The target is an HMA2 domain-containing protein from Treponema sp.

Target sequence: MIITSFIPGRVRLRAKIFTDAELYVRAESIFKNSFGNAIKNYEYNPLNGSILIEYDSTKIPLENLMLRQDFFKKLNYQAEHFSAKNRDVIVTMLDELEKLLKEL

Starting nanobody, numbered sequentially along the chain: QVQLQESGGGLVQPGGSLRLSCAASGDISSLKRAGWYRQSPGKQRELVATIFIKVGEVHVYSVKGRFTISRENAKNAWYLQMNSLKPEDTGVYYCHAHLRRNRESWGQGTQVTVSS

Predicted starting complex, target first:
Amino acid sequence: MIITSFIPGRVRLRAKIFTDAELYVRAESIFKNSFGNAIKNYEYNPLNGSILIEYDSTKIPLENLMLRQDFFKKLNYQAEHFSAKNRDVIVTMLDELEKLLKEL
Amino acid sequence: QVQLQESGGGLVQPGGSLRLSCAASGDISSLKRAGWYRQSPGKQRELVATIFIKVGEVHVYSVKGRFTISRENAKNAWYLQMNSLKPEDTGVYYCHAHLRRNRESWGQGTQVTVSS
Repeated sequence: MIITSFIPGRVRLRAKIFTDAELYVRAESIFKNSFGNAIKNYEYNPLNGSILIEYDSTKIPLENLMLRQDFFKKLNYQAEHFSAKNRDVIVTMLDELEKLLKEL
Repeated sequence: QVQLQESGGGLVQPGGSLRLSCAASGDISSLKRAGWYRQSPGKQRELVATIFIKVGEVHVYSVKGRFTISRENAKNAWYLQMNSLKPEDTGVYYCHAHLRRNRESWGQGTQVTVSS
């Protein structure tokens, strides 16, 4: 995953995993269910896997997310090596992410 | 303001087919995505199918091989063709539109019942 631009309240990122639109839609559902009250706008381009997010940074529990950084490092490793071989692992990790975010 | 109206729901026997229609009124020029969700008894609303607009019509499905989403630009409409229906497909089906600036619109829902 590559962050292509960032200022407080606005981030653009790009990842090969998000060129798989089924995986993106699953990720979108998780993110909206957990942070929907913080999200002001988002845009998605399935051709290059780019996502722009505009959000209220005061509503993001960053400290709690940082306590779980080992999980996010493992997920990022799988996303950076995305292929047909690890797709099922990523699906499982998205299910784990959903549970983790409900616990915040 | 965008208004969505579903049609085509009803009672069907297992193995049967239905075609749901969603007609959009109002300005949908900023439509990013069109889709269908369903809510089965005792479950949360879930994605059934969606089309991402203006980027090659990327289609996403939760029901493998039995459902097809399509869009008719000239009529501001999209459709869900449901084949080989099973009792677990029973639920209320909602059409959904996602527009720029994170605006969303939902239909009122149409009942689909798959029963002998």

Every structure and outcome here is a computed prediction, with nothing measured.

Problem: What happens with histidine in place of Lys32, a nanobody CDR1 residue that hydrogen-bonds to the target's Tyr42 backbone and forms a salt bridge with its Glu43?

Solution: The mutant ranks about level, so the starting design remains the incumbent. His32 simply rests against Glu43, suggesting that the lysine's bonds are replaceable.

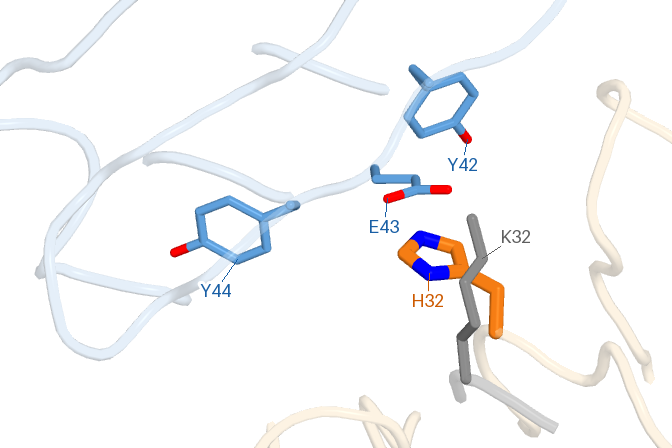
Histidine in place of Lys32 near target Tyr42, Glu43 and Tyr44, with the old side chain gray, the new one orange and the target blue. These views use one predicted model apiece and draw its polar contacts as dashes; the text follows the consensus of the predictions, so the two can differ.

Problem: How does the nanobody fare with glycine in place of Arg101, whose CDR3 backbone hydrogen-bonds to the target's Asn41?

Solution: The ranking holds, and the incumbent stays. Glycine makes the same backbone bond, so the arginine side chain probably adds little.

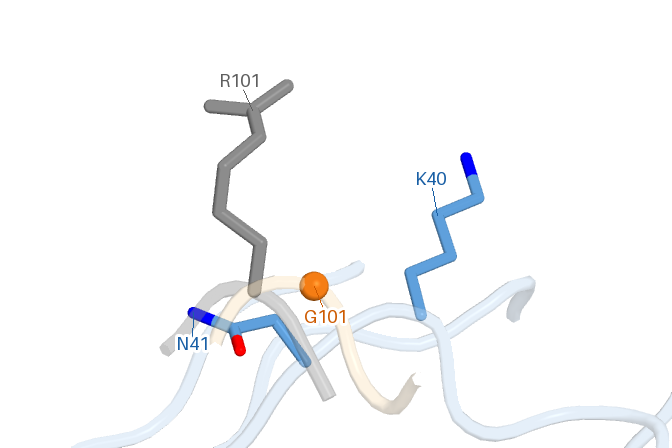
Glycine in place of Arg101, beside target Lys40 and Asn41.

Problem: What about leucine in place of Phe52 and glutamine in place of Glu104? Phe52, in CDR2, lies against the target's Tyr24, Val25 and Tyr44, while Glu104, in CDR3, pairs with the target's Lys32.

Solution: This is a predicted loss, and both are dropped. The mutant cannot be placed reliably on the target. Reduced hydrophobic contact or the missing charge could be responsible.

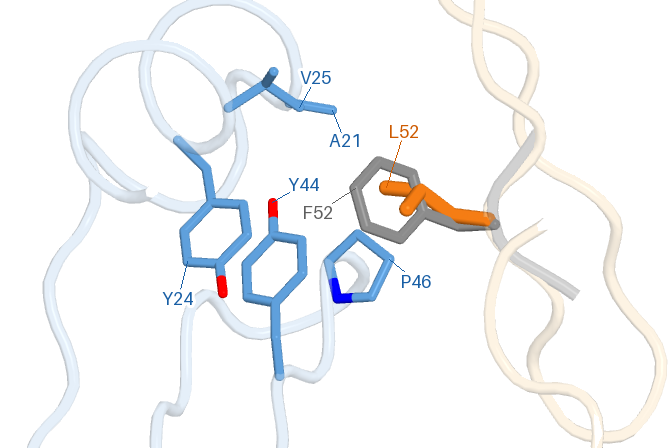
Leucine in place of Phe52, overlaid on the earlier pose near target Tyr24, Val25 and Tyr44.

Problem: What comes of proline in place of Arg101, with its backbone bond to the target's Asn41?

Solution: The mutant ranks higher and becomes the incumbent. Pro101 sits against Asn41, which trades its bonds to the CDR3 backbone for one to the nanobody's Lys32. The nanobody's Asn102 shifts from target Tyr42 to Lys40, and its Val55 leaves target Pro46. Proline restricts the backbone and may favor a useful loop shape.

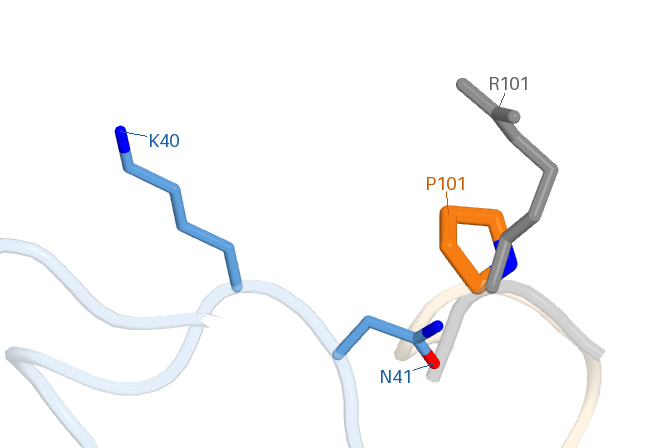
Proline in place of Arg101, beside target Lys40 and Asn41.

Problem: What follows from glycine in place of Phe52 and methionine in place of Asn102? Phe52 covers the target's Tyr24, Val25 and Tyr44, and Asn102 touches its Lys40 and hydrogen-bonds to its Ile39 backbone.

Solution: A large predicted loss leaves the incumbent standing. No dependable binding geometry emerges. Glycine removes the aromatic ring and methionine removes a polar amide, but their effects cannot be separated.

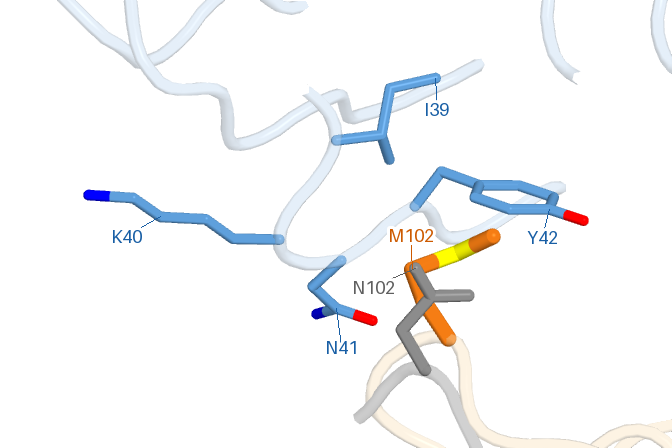
Methionine in place of Asn102, overlaid on the earlier pose along target Ile39 to Tyr42.

Problem: What is the effect of tyrosine in place of Lys54, a CDR2 residue that only grazes the target's Glu43 and Tyr44?

Solution: It is a draw, and lysine stays. The ring reaches the target's Asn45, apparently too little contact to matter.

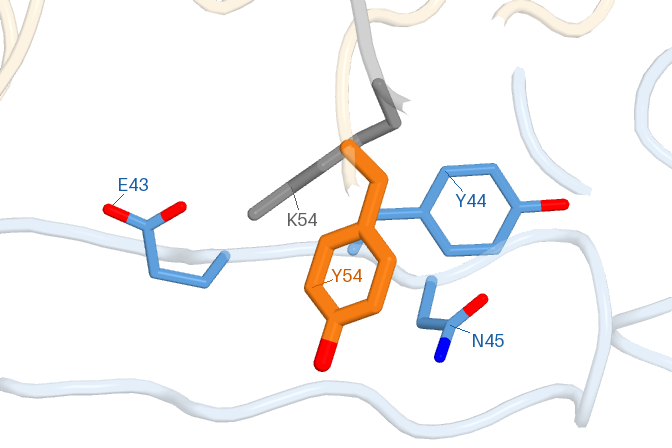
Tyrosine in place of Lys54, near target Glu43, Tyr44 and Asn45.

Problem: How does CDR3 respond to alanine in place of His98 and serine in place of Asn102? His98 leans on the target's Tyr42, and Asn102 meets its Ile39 and Lys40.

Solution: The pair brings a predicted gain and is carried forward. Ala98 hardly reaches Tyr42, while Ser102 settles against that ring and makes a backbone hydrogen bond to the target's Lys32. The nanobody's Arg33 and Phe52 pick up target Val25 and Ala21 respectively, though its Lys32 releases Asn41. Smaller side chains may let the surfaces fit together better, but neither mutation can claim the credit alone.

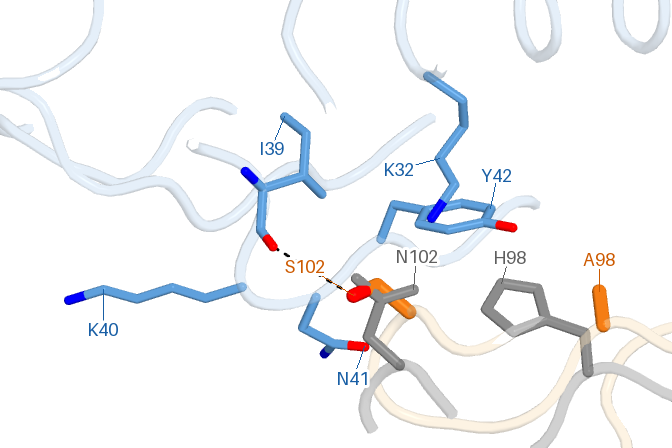
Serine in place of Asn102 and alanine in place of His98, near target Lys32 and Ile39 to Tyr42.

Problem: What changes with alanine in place of Ser102, which touches the target's Tyr42 and bonds through its backbone to the target's Lys32?

Solution: The ranking barely moves, so serine remains. Alanine keeps the Tyr42 contact without the bond, suggesting that small size matters more than the hydroxyl.

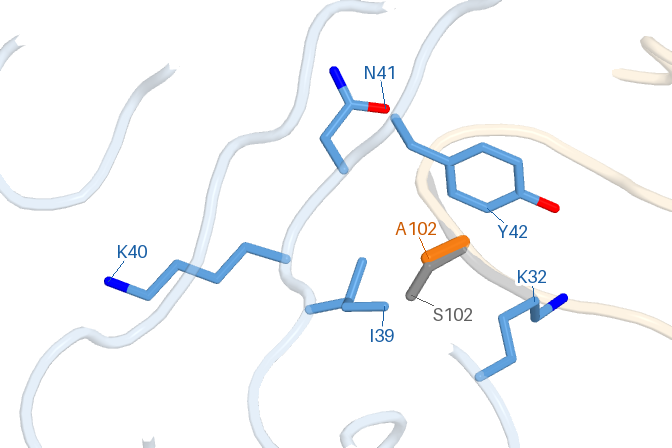
Alanine in place of Ser102, near target Lys32 and Tyr42.

Problem: What does leucine in place of Phe52 do alone, now that the ring nestles among the target's Ala21, Tyr24, Tyr44 and Pro46?

Solution: The mutant ranks far lower and is discarded. Its position on the target is uncertain. Leucine is hydrophobic too, so this patch probably needs the broad, flat face of an aromatic ring.

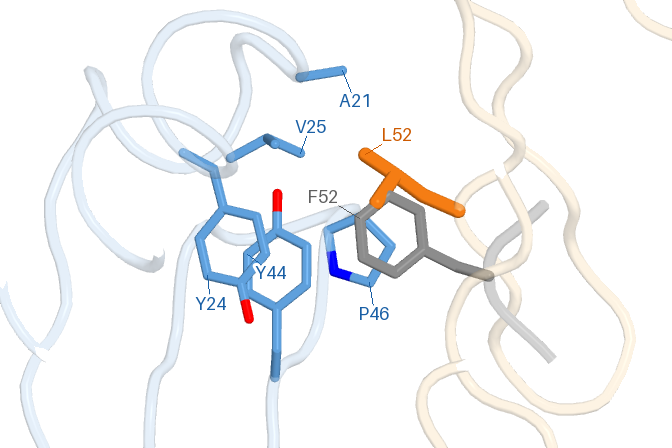
Leucine in place of Phe52, among target Ala21, Tyr24, Val25, Tyr44 and Pro46.

Problem: How does alanine in place of Pro101, which rests on the target's Asn41, compare?

Solution: The predicted loss is large, and proline stays. No trustworthy complex results. The loop may rely on proline's stiffness in this setting, although glycine was tolerated earlier and the contacts alone do not explain the drop.

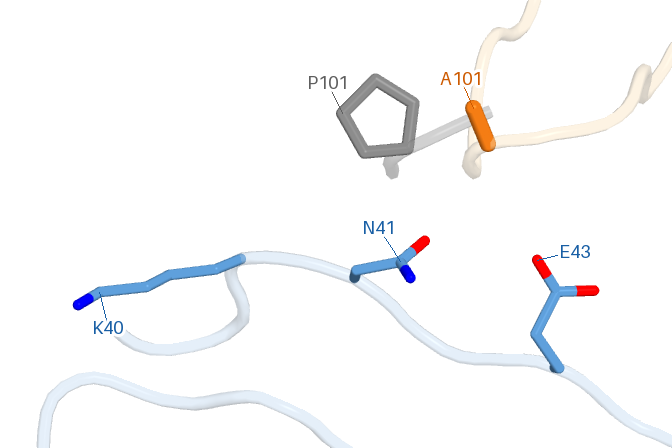
Alanine in place of Pro101, near target Lys40, Asn41 and Glu43.

Problem: What about phenylalanine in place of Lys32, the nanobody residue that lies along the target's Tyr42 and bonds to its backbone?

Solution: It ranks much lower, with no reliable docking, and the incumbent stays. Given that histidine was tolerated, this site may need some polarity to face the backbone and charged residues of the target's strand.

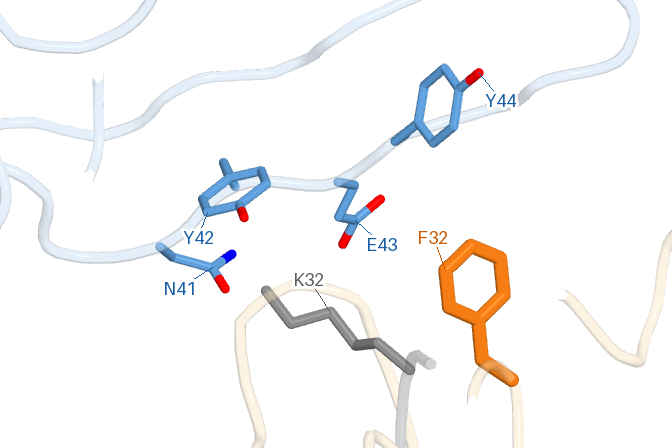
Phenylalanine in place of the nanobody's Lys32, along target Asn41 to Tyr44.

Problem: What results from glycine in place of Arg33 and valine in place of Ala98? Arg33, in CDR1, touches the target's Val25 and forms a salt bridge with its Glu28, while Ala98 just brushes its Tyr42.

Solution: Both are rejected after a large predicted loss. The binding arrangement is unresolved. Removing the salt bridge is a plausible cause, but branched valine could also disturb CDR3.

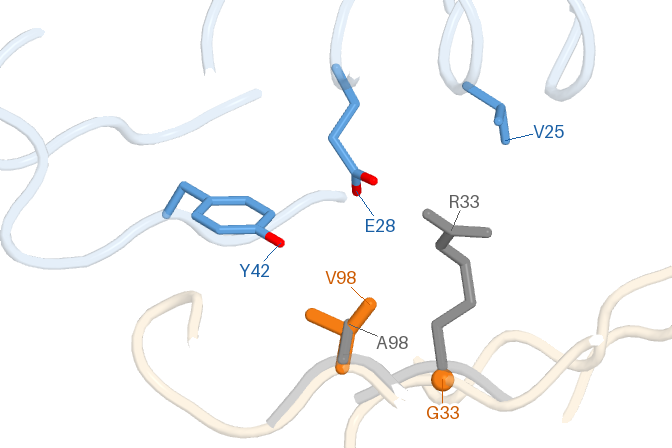
Glycine in place of Arg33 and valine in place of Ala98, overlaid on the earlier pose near target Val25, Glu28 and Tyr42.

Problem: Where does the ranking go with tyrosine in place of Pro101 and tryptophan in place of Glu104? The old residues contact the target's Asn41 and Lys32, respectively.

Solution: It stays about even, and the incumbent is retained. Tyr101 touches Asn41 and bonds to it through the backbone. Trp104 spreads over the target's Glu28, Ser29 and Lys32 and hydrogen-bonds to its Tyr42. These additions may be offset by losses: the salt bridge at 104, another between the nanobody's Arg100 and target Glu43, and Phe52's contact with Ala21.

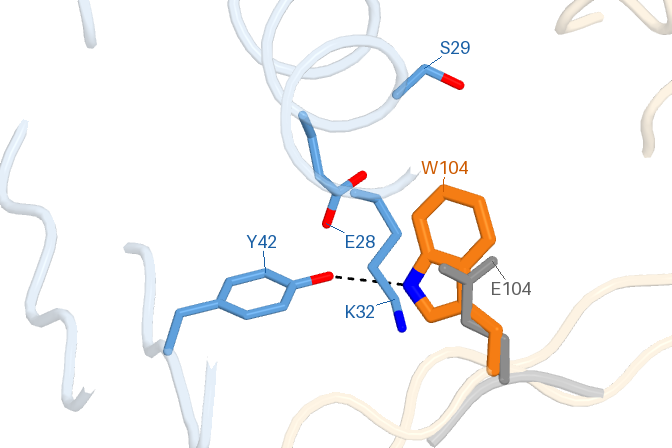
Tryptophan in place of Glu104, near target Glu28, Ser29, Lys32 and Tyr42.

Problem: And what of tyrosine in place of Pro101, beside the target's Asn41, with proline in place of Glu104, the partner of its Lys32?

Solution: This mutant ranks far lower, lacks a credible pose and is dropped. It differs from the previous one only at 104, which implicates proline. That residue offers neither a charge nor a broad surface, and may distort the backbone.

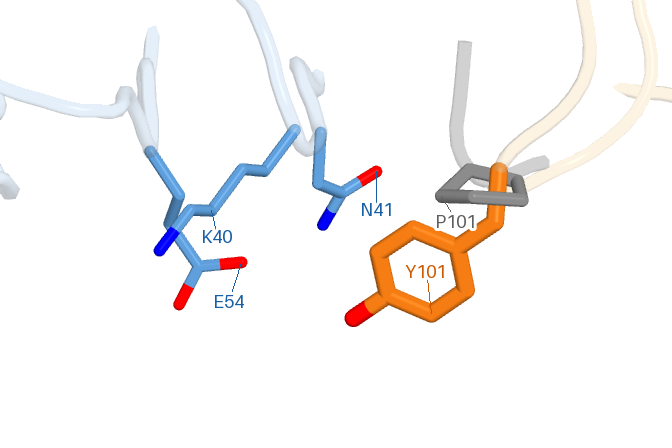
Tyrosine in place of Pro101, overlaid on the earlier pose near target Lys40 and Asn41.

Problem: What happens with aspartate in place of Val58 and aspartate in place of Glu104? Val58, in CDR2, touches the target's Pro46, and Glu104 pairs with its Lys32.

Solution: A predicted gain makes this the incumbent. Asp58 has no lasting target contact, while Asp104 keeps the salt bridge despite lying near the target's like-charged Glu28. The nanobody's Lys54 now reaches Pro46 and bonds to the Tyr44 backbone, and its framework Tyr61 bonds to target Glu22. The benefit may come from this resettling, with each mutation's share unknown.

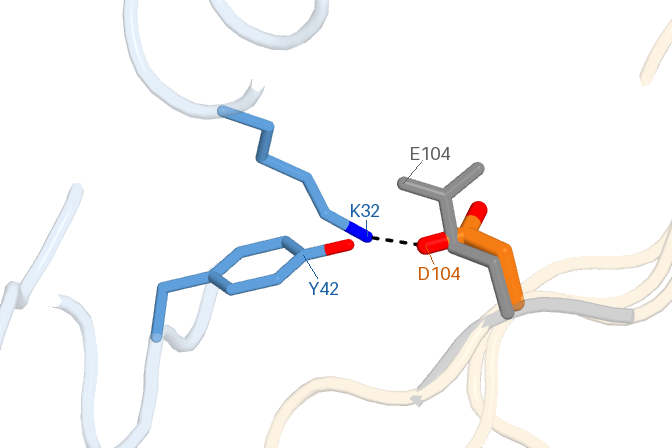
Aspartate in place of Glu104, near target Lys32 and Tyr42.

Problem: How does tyrosine in place of Lys54 fare now that the lysine touches the target's Pro46 and bonds to its Tyr44 backbone?

Solution: The mutant ranks higher and takes over. Tyr54 hydrogen-bonds to Asn45 and lies across the target's Asn45, Pro46 and Leu47, while Phe52 regains Val25. The same mutation was neutral earlier, so the intervening changes have probably brought this partly hydrophobic loop within the ring's reach.

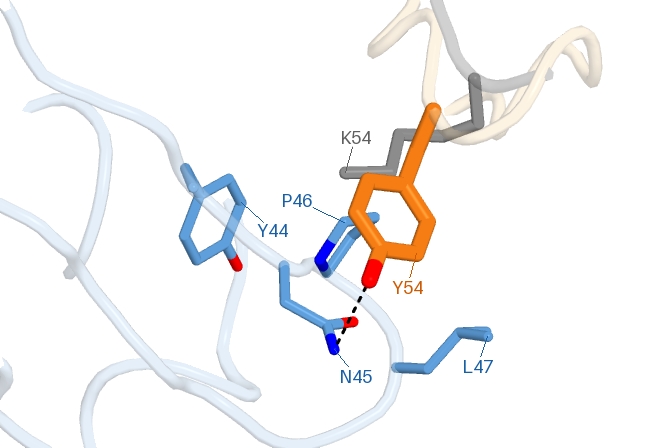
Tyrosine in place of Lys54, beside target Tyr44, Asn45, Pro46 and Leu47.

Problem: What is the effect of arginine in place of Lys32, the nanobody residue still touching the target's Tyr42 and bonding to its backbone?

Solution: The two rank about equally, so lysine stays. Arginine preserves those contacts and adds a hydrogen bond to target Asn41, and Asp104 no longer crowds Glu28. Either long, positive side chain seems adequate.

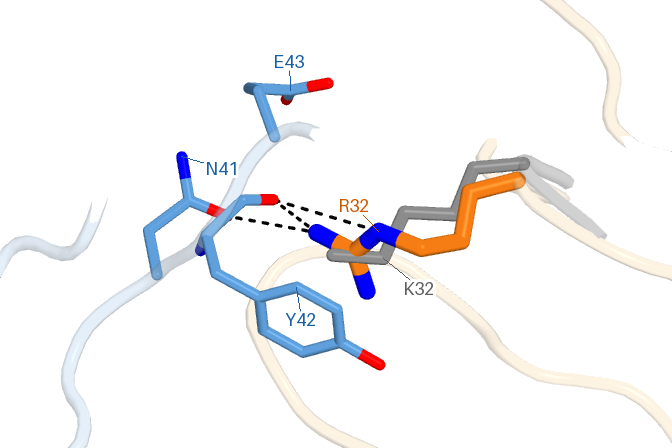
Arginine in place of the nanobody's Lys32, near target Asn41, Tyr42 and Glu43.

The best design carries Tyr54, Asp58, Ala98, Pro101, Ser102 and Asp104. It ranks far above the start, and its interface is predicted with confidence.

Final sequence: QVQLQESGGGLVQPGGSLRLSCAASGDISSLKRAGWYRQSPGKQRELVATIFIYVGEDHVYSVKGRFTISRENAKNAWYLQMNSLKPEDTGVYYCHAALRPSRDSWGQGTQVTVSS

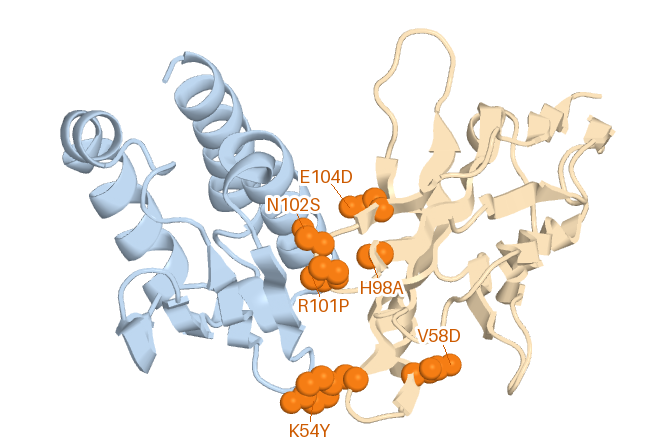
The final complex, with the target pale blue, the nanobody pale orange and the changed side chains as orange spheres.

Against this target, the predictions favor aromatic rings in CDR2: phenylalanine at 52 over the target's Ala21, Tyr24, Val25, Tyr44 and Pro46, and, in the final setting, tyrosine at 54 across its Asn45 to Leu47 loop. They favor a polar residue such as lysine or arginine at nanobody position 32, facing the Tyr42 backbone. In CDR3, they favor proline at 101 beside Asn41 and small residues at 98 and 102 near Tyr42.

Around these, the modelled interface pairs nanobody Arg33 with target Glu28, Arg100 with Glu43 and Asp104 with Lys32, while Tyr61 bonds to Glu22. The predictions argue against shrinking Phe52, and against phenylalanine at 32, alanine at 101, proline at 104, or glycine at 33 combined with valine at 98.